Student: A lone tryptophan stands out among the helices of this site on a TetR/AcrR family transcriptional regulator from Rhodobacterales. The target sequence is: MQDDTPTRDRLVTTAATLFRRQGYHATGLAEILAEAGVPKGSLYHHFPDGKAGLAMAAADWTAAFLIRIIDDAFQPAPGYREGMAHYCNKLAKLFQLTDAANTCPISALLFDGPESDAFRGHADHVFQRLIDAVAGHAQRLGLPPDEAVAQAETLLIAVEGAWTLARARRDAAVLRSLPARLLPG

The starting design is a 66-residue minibinder: MTKEQREFAQFLIDFARSEDLDKSDMFIFMKFFKMKFGSDSREDLEELKEILKENLGKELVESAEI

Folding the sequences together gives this model.
Amino acid sequence: MQDDTPTRDRLVTTAATLFRRQGYHATGLAEILAEAGVPKGSLYHHFPDGKAGLAMAAADWTAAFLIRIIDDAFQPAPGYREGMAHYCNKLAKLFQLTDAANTCPISALLFDGPESDAFRGHADHVFQRLIDAVAGHAQRLGLPPDEAVAQAETLLIAVEGAWTLARARRDAAVLRSLPARLLPG
Amino acid sequence: MTKEQREFAQFLIDFARSEDLDKSDMFIFMKFFKMKFGSDSREDLEELKEILKENLGKELVESAEI
Repeated sequence: MQDDTPTRDRLVTTAATLFRRQGYHATGLAEILAEAGVPKGSLYHHFPDGKAGLAMAAADWTAAFLIRIIDDAFQPAPGYREGMAHYCNKLAKLFQLTDAANTCPISALLFDGPESDAFRGHADHVFQRLIDAVAGHAQRLGLPPDEAVAQAETLLIAVEGAWTLARARRDAAVLRSLPARLLPG
Repeated sequence: MTKEQREFAQFLIDFARSEDLDKSDMFIFMKFFKMKFGSDSREDLEELKEILKENLGKELVESAEI
């Protein structure tokens, strides 16, 4: 039997969108199936754990999306500061494209998602993937390994806080201001 | 495309004209359209690409491979 990867991808992207827009607990499996145009049997074939498994996959999908943005920001940069500025500017543009629910998708799932140690541990792993992506670029761009990790963690922390404040203010400039705050000079 | 999709396309055009965009910005825009309007929007995504090319230039849009 051939695995239908396009169907799986439709389920995951549909779920990620609905979870971000209206929350995990408010989103039903029937709604996800209808929106994705996918039979119930296909859902349980791909995700035996149902909605919780789908939330983990949505977090993975979101991480891959953000890592692509990280790579695009840092790869052409001549240094870590410039890469960070590119990244913050891209996040500000993404923020401006989103609706009134301008919440970091991974943080949204942690706040209103499966209440289990398995999901919490998975989300920790997902955040670590983001940190590793930034730290890899920081190290490639010349930062010592320990400093690269510290800078990457600092950037993750700052971005999460800045996104929250930007949402409260409805002002993407909060995200654009991060490079000057984090690396003055 | 639906009315909502066309309004989003016009928003993208207006945003792109007011900002200095690069290829990864266009990737973000195209990916976000796919997220917002679902996987069954393949024909709509191709229609969006043509609208964007006509308004913003072929080089910028084609460099944003999805």

Tutor: Every structure and outcome here is computed, and none is measured by experiment.

Student: Should I expect the first trial, D to W at position 22, K to M at 31 and S to W at 39, to leave binding intact or change it?

Tutor: Change it, for the worse, by prediction. Neither design is placed reliably on the target, so contacts cannot explain why. The start remains the current lead.

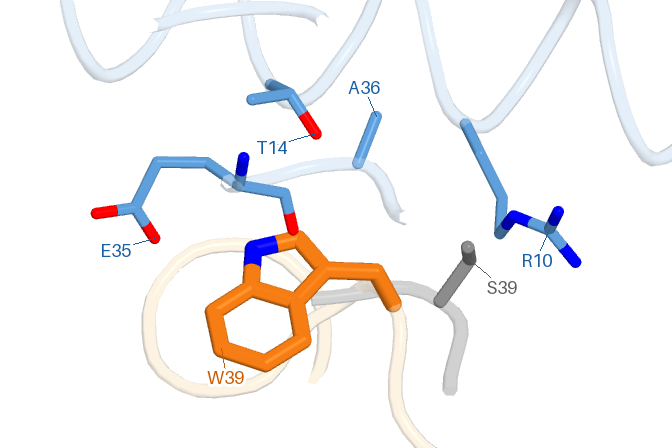
S to W at binder position 39 is shown with the old side chain gray, the new one orange, and target R10, T14, E35 and A36 blue. Dashes in these pictures mark polar contacts in a single prediction; the text goes by what most predictions agree on, which may be fewer bonds.

Student: Does L to V at position 21 reduce how well the binder holds on?

Tutor: No, the predicted hold becomes firmer, and this becomes the current lead. The binder now has a credible pose, though its loop residue V21 only grazes target K93, so the benefit may be indirect.

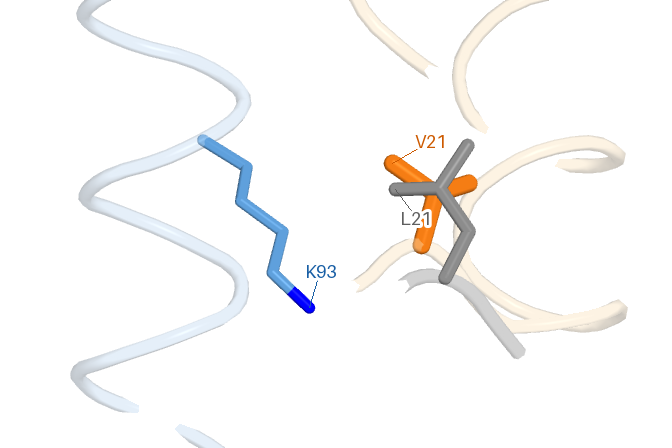
L to V at binder position 21 is shown with target K93.

Student: Does S to A at position 39 improve binding?

Tutor: No, it's predicted to be roughly neutral. Neither residue makes lasting contact with the target from this loop, and the serine stays.

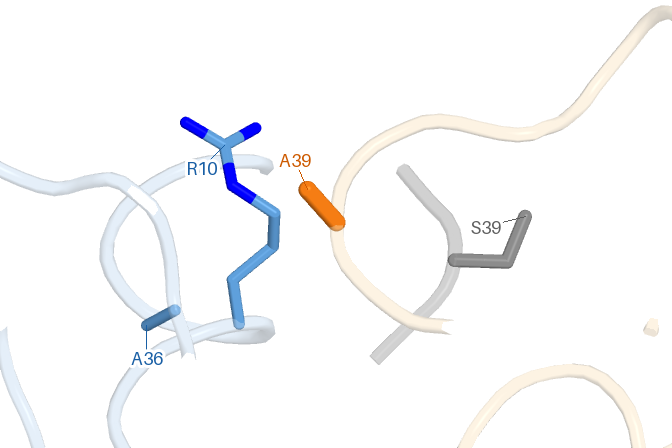
S to A at binder position 39 is shown with target R10 and A36.

Student: Should I expect F to E at position 29 to change binding?

Tutor: Yes, predicted binding is far worse. In the current lead, F29 on the binder's second helix rests against target K93 and L97. With glutamate, the pose becomes uncertain. A charged group probably cannot replace a ring lying against leucine and the hydrocarbon stem of lysine.

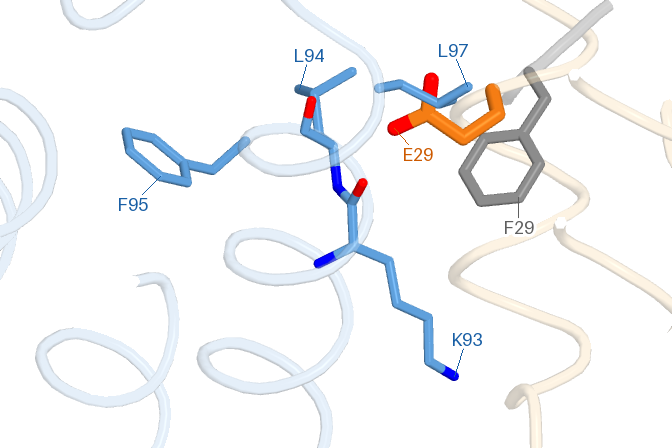
F to E at binder position 29 is laid onto the earlier design's pose, with target K93, L94, F95 and L97.

Student: Does F to V at position 32 loosen the hold?

Tutor: No, the modelled hold becomes far firmer, and valine is carried forward. Binder F32 touches target T98, whereas V32 meets both L97 and T98. Elsewhere, binder F27 gains target F65, binder I28 trades target F65 for K90, and binder M35 reaches target R20. Binder L12 leaves target L97, and binder S24 loses its hydrogen bond to target D72. The smaller side chain seems to let the helix settle differently.

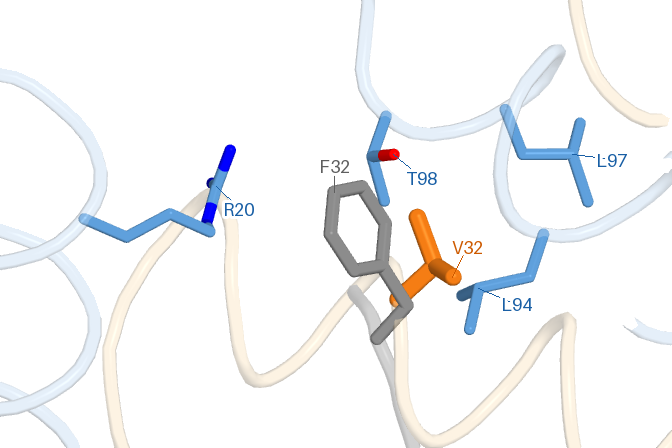
F to V at binder position 32 is shown with target R20, L94, L97 and T98.

Student: Does combining E to Y at position 19, F to Y at 27 and I to L at 28 improve binding?

Tutor: No, it makes predicted binding far worse. Binder E19's salt bridge to target R176 gives way to a tyrosine that touches and hydrogen-bonds target Q96. Binder Y27 keeps the contacts with target F65 and R68. Binder L28 retains target I69 but exchanges K90 and L94 for F65. The lost charge pair or the altered branching could matter, but this trial cannot separate the replacements.

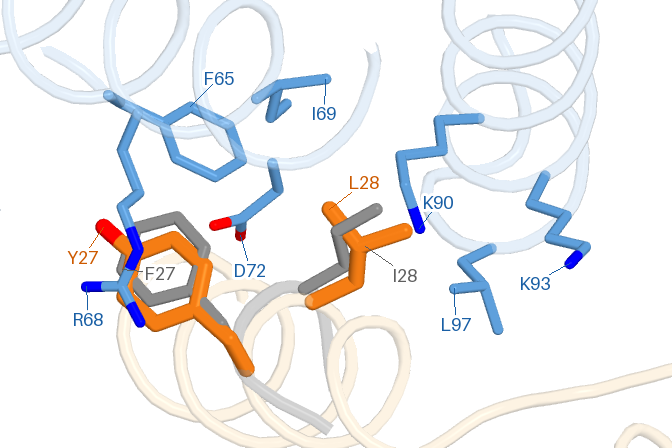
I to L at binder position 28 and F to Y at 27 are shown with target F65, R68, I69 and K90.

Student: Should I expect D to L at position 25 to leave binding intact?

Tutor: No, expect it to be far worse. Binder D25, on the second helix, forms salt bridges with target K90 and K93, and the leucine variant has no dependable pose. Those lysines apparently need a negative partner.

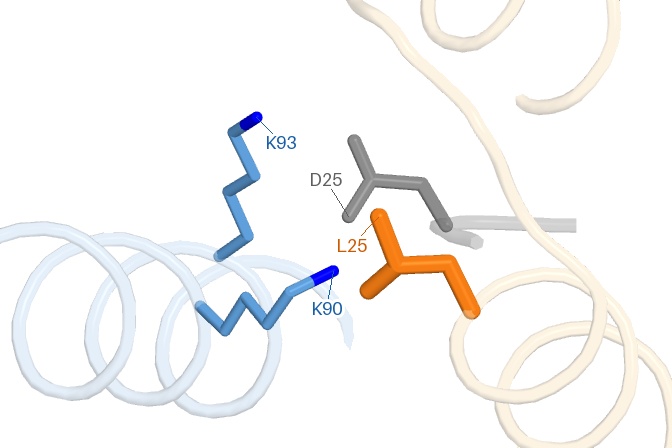
D to L at binder position 25 is shown with target K90 and K93.

Student: With binder V32 in place, does S to A at position 39 reduce the hold?

Tutor: No, the computed hold is about the same. Binder S39 brushes target R10 and T13, while alanine makes no consistent contact. Binder M35 also loses target R20, at no evident cost. The current lead stands.

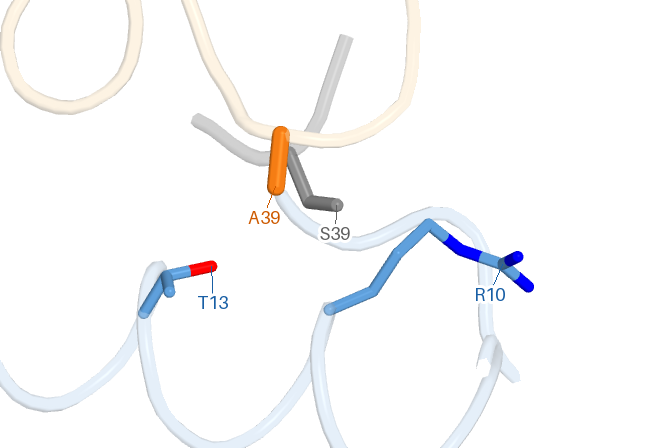
S to A at binder position 39 is shown with target R10 and T13.

Student: Does combining F to Y at position 27, S to A at 39 and D to A at 40 improve binding?

Tutor: Yes, predicted binding improves, and all three enter the current lead. Binder Y27 still lies against target F65 and R68, and position 40 gives up a faint contact with target R10. Binder A39 now touches target E35 and makes a backbone hydrogen bond to target T14. Binder G38 gains backbone hydrogen bonds to target T13 and T17, and binder K34 meets the target's tryptophan, W61, although binder E19 loses target R176. The loop may sit more snugly, but no single replacement can take the credit.

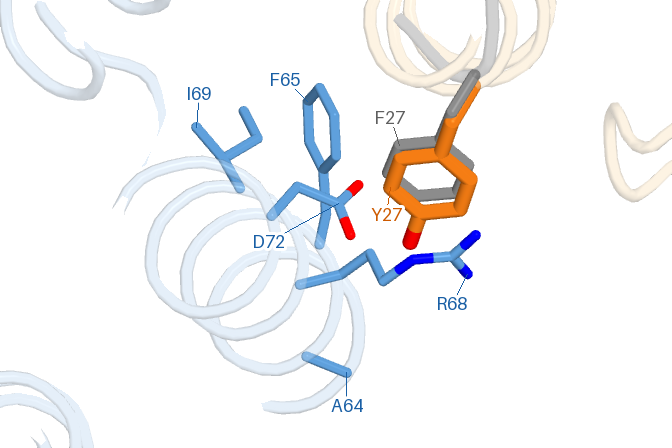
F to Y at binder position 27 is shown with target A64, F65, R68, I69 and D72.

Student: Should I expect D to Y at position 20, V to F at 32 and K to R at 34 to change binding?

Tutor: Yes, much for the worse, by prediction. Binder position 20 keeps its backbone hydrogen bond to target K93. Binder F32 adds target L94 to L97 and T98, while binder R34 keeps target W61 but loses T13. The salt bridge from binder E65 to target R68 also goes. Bulk at position 32 is a plausible cause, given the earlier single replacement there, though the others may contribute.

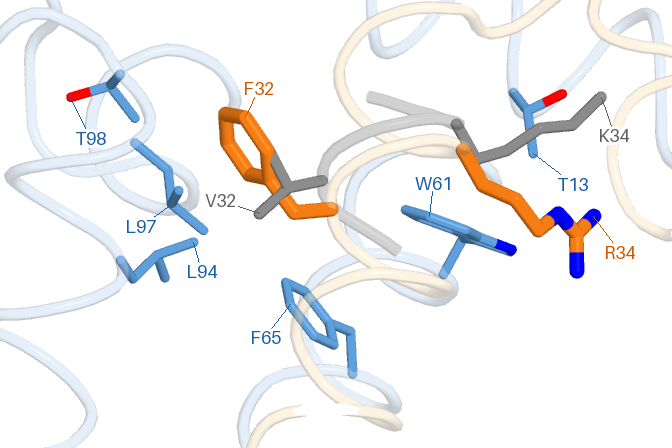
V to F at binder position 32 and K to R at 34 are shown with target T13, W61, L94, L97 and T98.

Student: Do Y to F at position 27, K to M at 31 and K to R at 36 weaken the hold?

Tutor: No, the predicted hold is essentially unaffected, so the current lead stays. Either ring at binder position 27 meets target F65 and R68. Both side chains at 31 lie against target W61 and F65, suggesting that a long, flexible chain matters more than charge. Binder R36 only skims target T17, R20 and R21, where lysine skims T17.

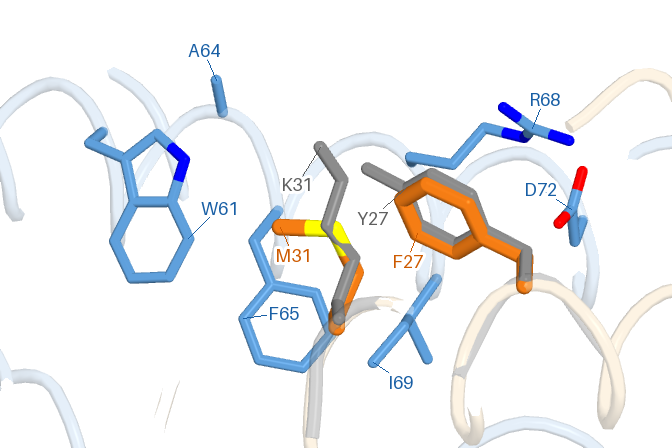
Y to F at binder position 27 and K to M at 31 are shown with target W61, F65 and R68.

Student: Does A to N at position 39 improve binding?

Tutor: No, it's roughly neutral in the prediction. Asparagine hydrogen-bonds to the backbone of target E35, replacing alanine's packing there and its backbone bond to target T14. It looks like an even trade, and alanine stays.

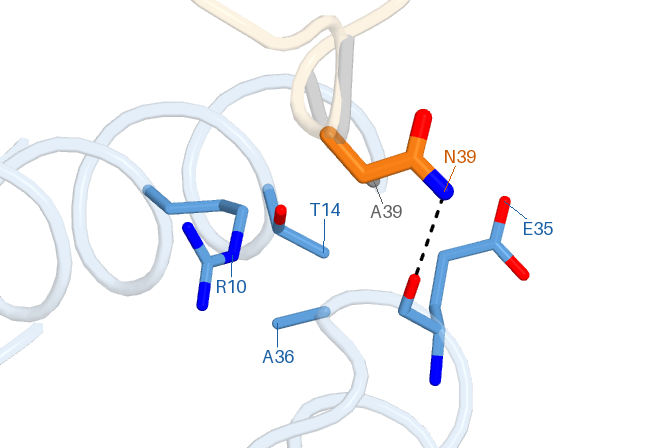
A to N at binder position 39 is shown with target R10, T14, E35 and A36.

Student: Should I expect I to L at position 28, M to W at 35 and G to H at 38 to leave binding intact or change it?

Tutor: Expect a change for the worse. Binder L28 again trades target K90 for F65. Binder W35 keeps target W61 and F65 but exchanges T17, R20 and P105 for L94 and T98. Binder H38 touches target T14 and E35 without glycine's backbone hydrogen bonds to target T13, T14 and T17, and binder A39 loses its contacts. Glycine may allow a backbone shape that histidine disfavors, but its effect is not isolated.

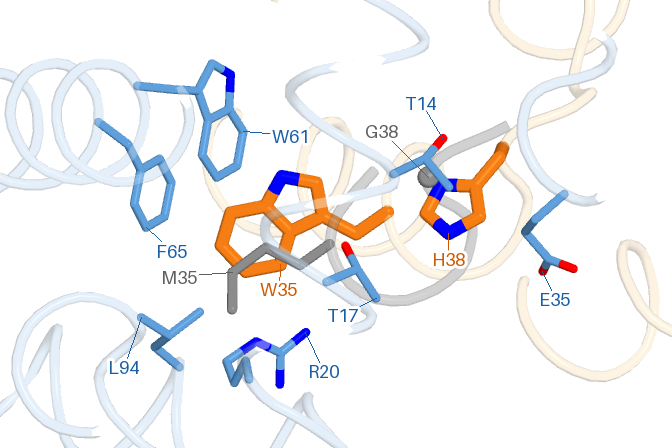
M to W at binder position 35 and G to H at 38 are shown with target T14, T17, R20, E35, W61 and F65.

Student: Does V to W at position 32 reduce the hold?

Tutor: Yes, the modelled hold is reduced. Tryptophan keeps target L97 and T98, adds R20, F65, L94 and P105, and hydrogen-bonds to the L97 backbone. Those extra contacts do not explain the decline. Since phenylalanine also trails valine, a large ring may keep the helix from seating well.

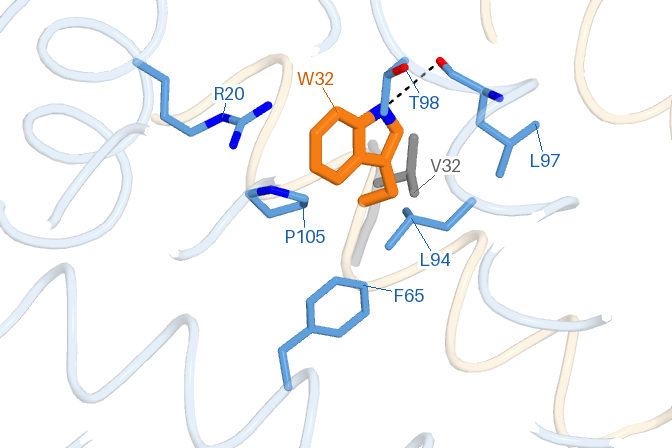
V to W at binder position 32 is shown with target R20, F65, L94, L97, T98 and P105.

Student: Does M to N at position 35 improve binding?

Tutor: No, it makes predicted binding far worse. Binder M35 nestles among target R20, W61, F65 and P105. Asparagine keeps the backbone hydrogen bond to target T17 and bonds to target R20, but loses that packing, and binder E65 loses target R68. A short polar side chain probably leaves this largely hydrophobic pocket underfilled.

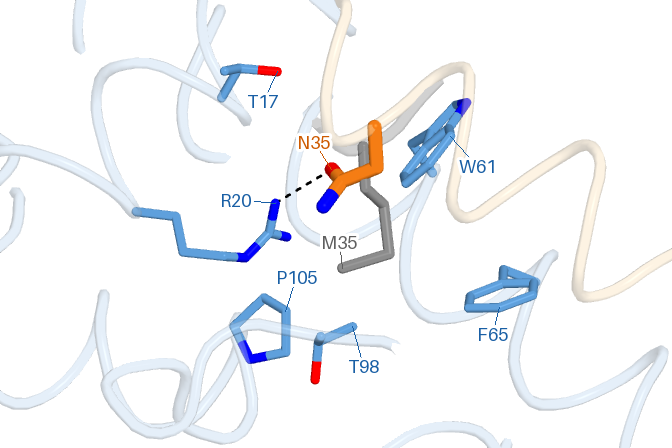
M to N at binder position 35 is shown with target T17, R20, W61, F65 and P105.

Student: Which design ranks best overall?

Tutor: The one carrying L to V at position 21, F to Y at 27, F to V at 32, S to A at 39 and D to A at 40. It is predicted to bind far better than the start, with a confidently modelled interface: MTKEQREFAQFLIDFARSEDVDKSDMYIFMKVFKMKFGAASREDLEELKEILKENLGKELVESAEI

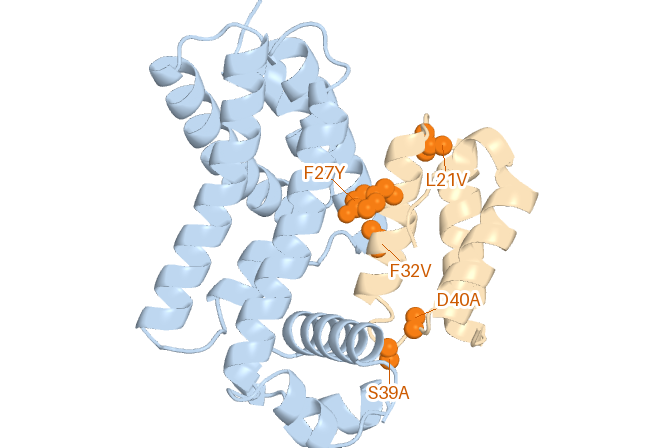
The whole final complex shows the target pale blue and the binder pale orange, with side chains that differ from the start as orange spheres.

Student: So what does this target want from a binder?

Tutor: The predictions favor an interface carried by the binder's second helix. Single replacements support an acidic residue at 25 for target K90 and K93, a hydrophobic ring at 29 for target L97, compact valine at 32 for target L97 and T98, and methionine at 35 for the pocket by target W61 and F65.

Combined trials suggest, less firmly, phenylalanine or tyrosine at binder position 27, isoleucine at 28, a long chain at 31, and glycine at 38 beside the target's threonines. In the binder's loops, valine is favored over leucine at 21, while 39 tolerates serine, alanine or asparagine. The predictions argue against removing the charge at 25, putting an acid at 29, a large ring at 32, or a short polar side chain at 35.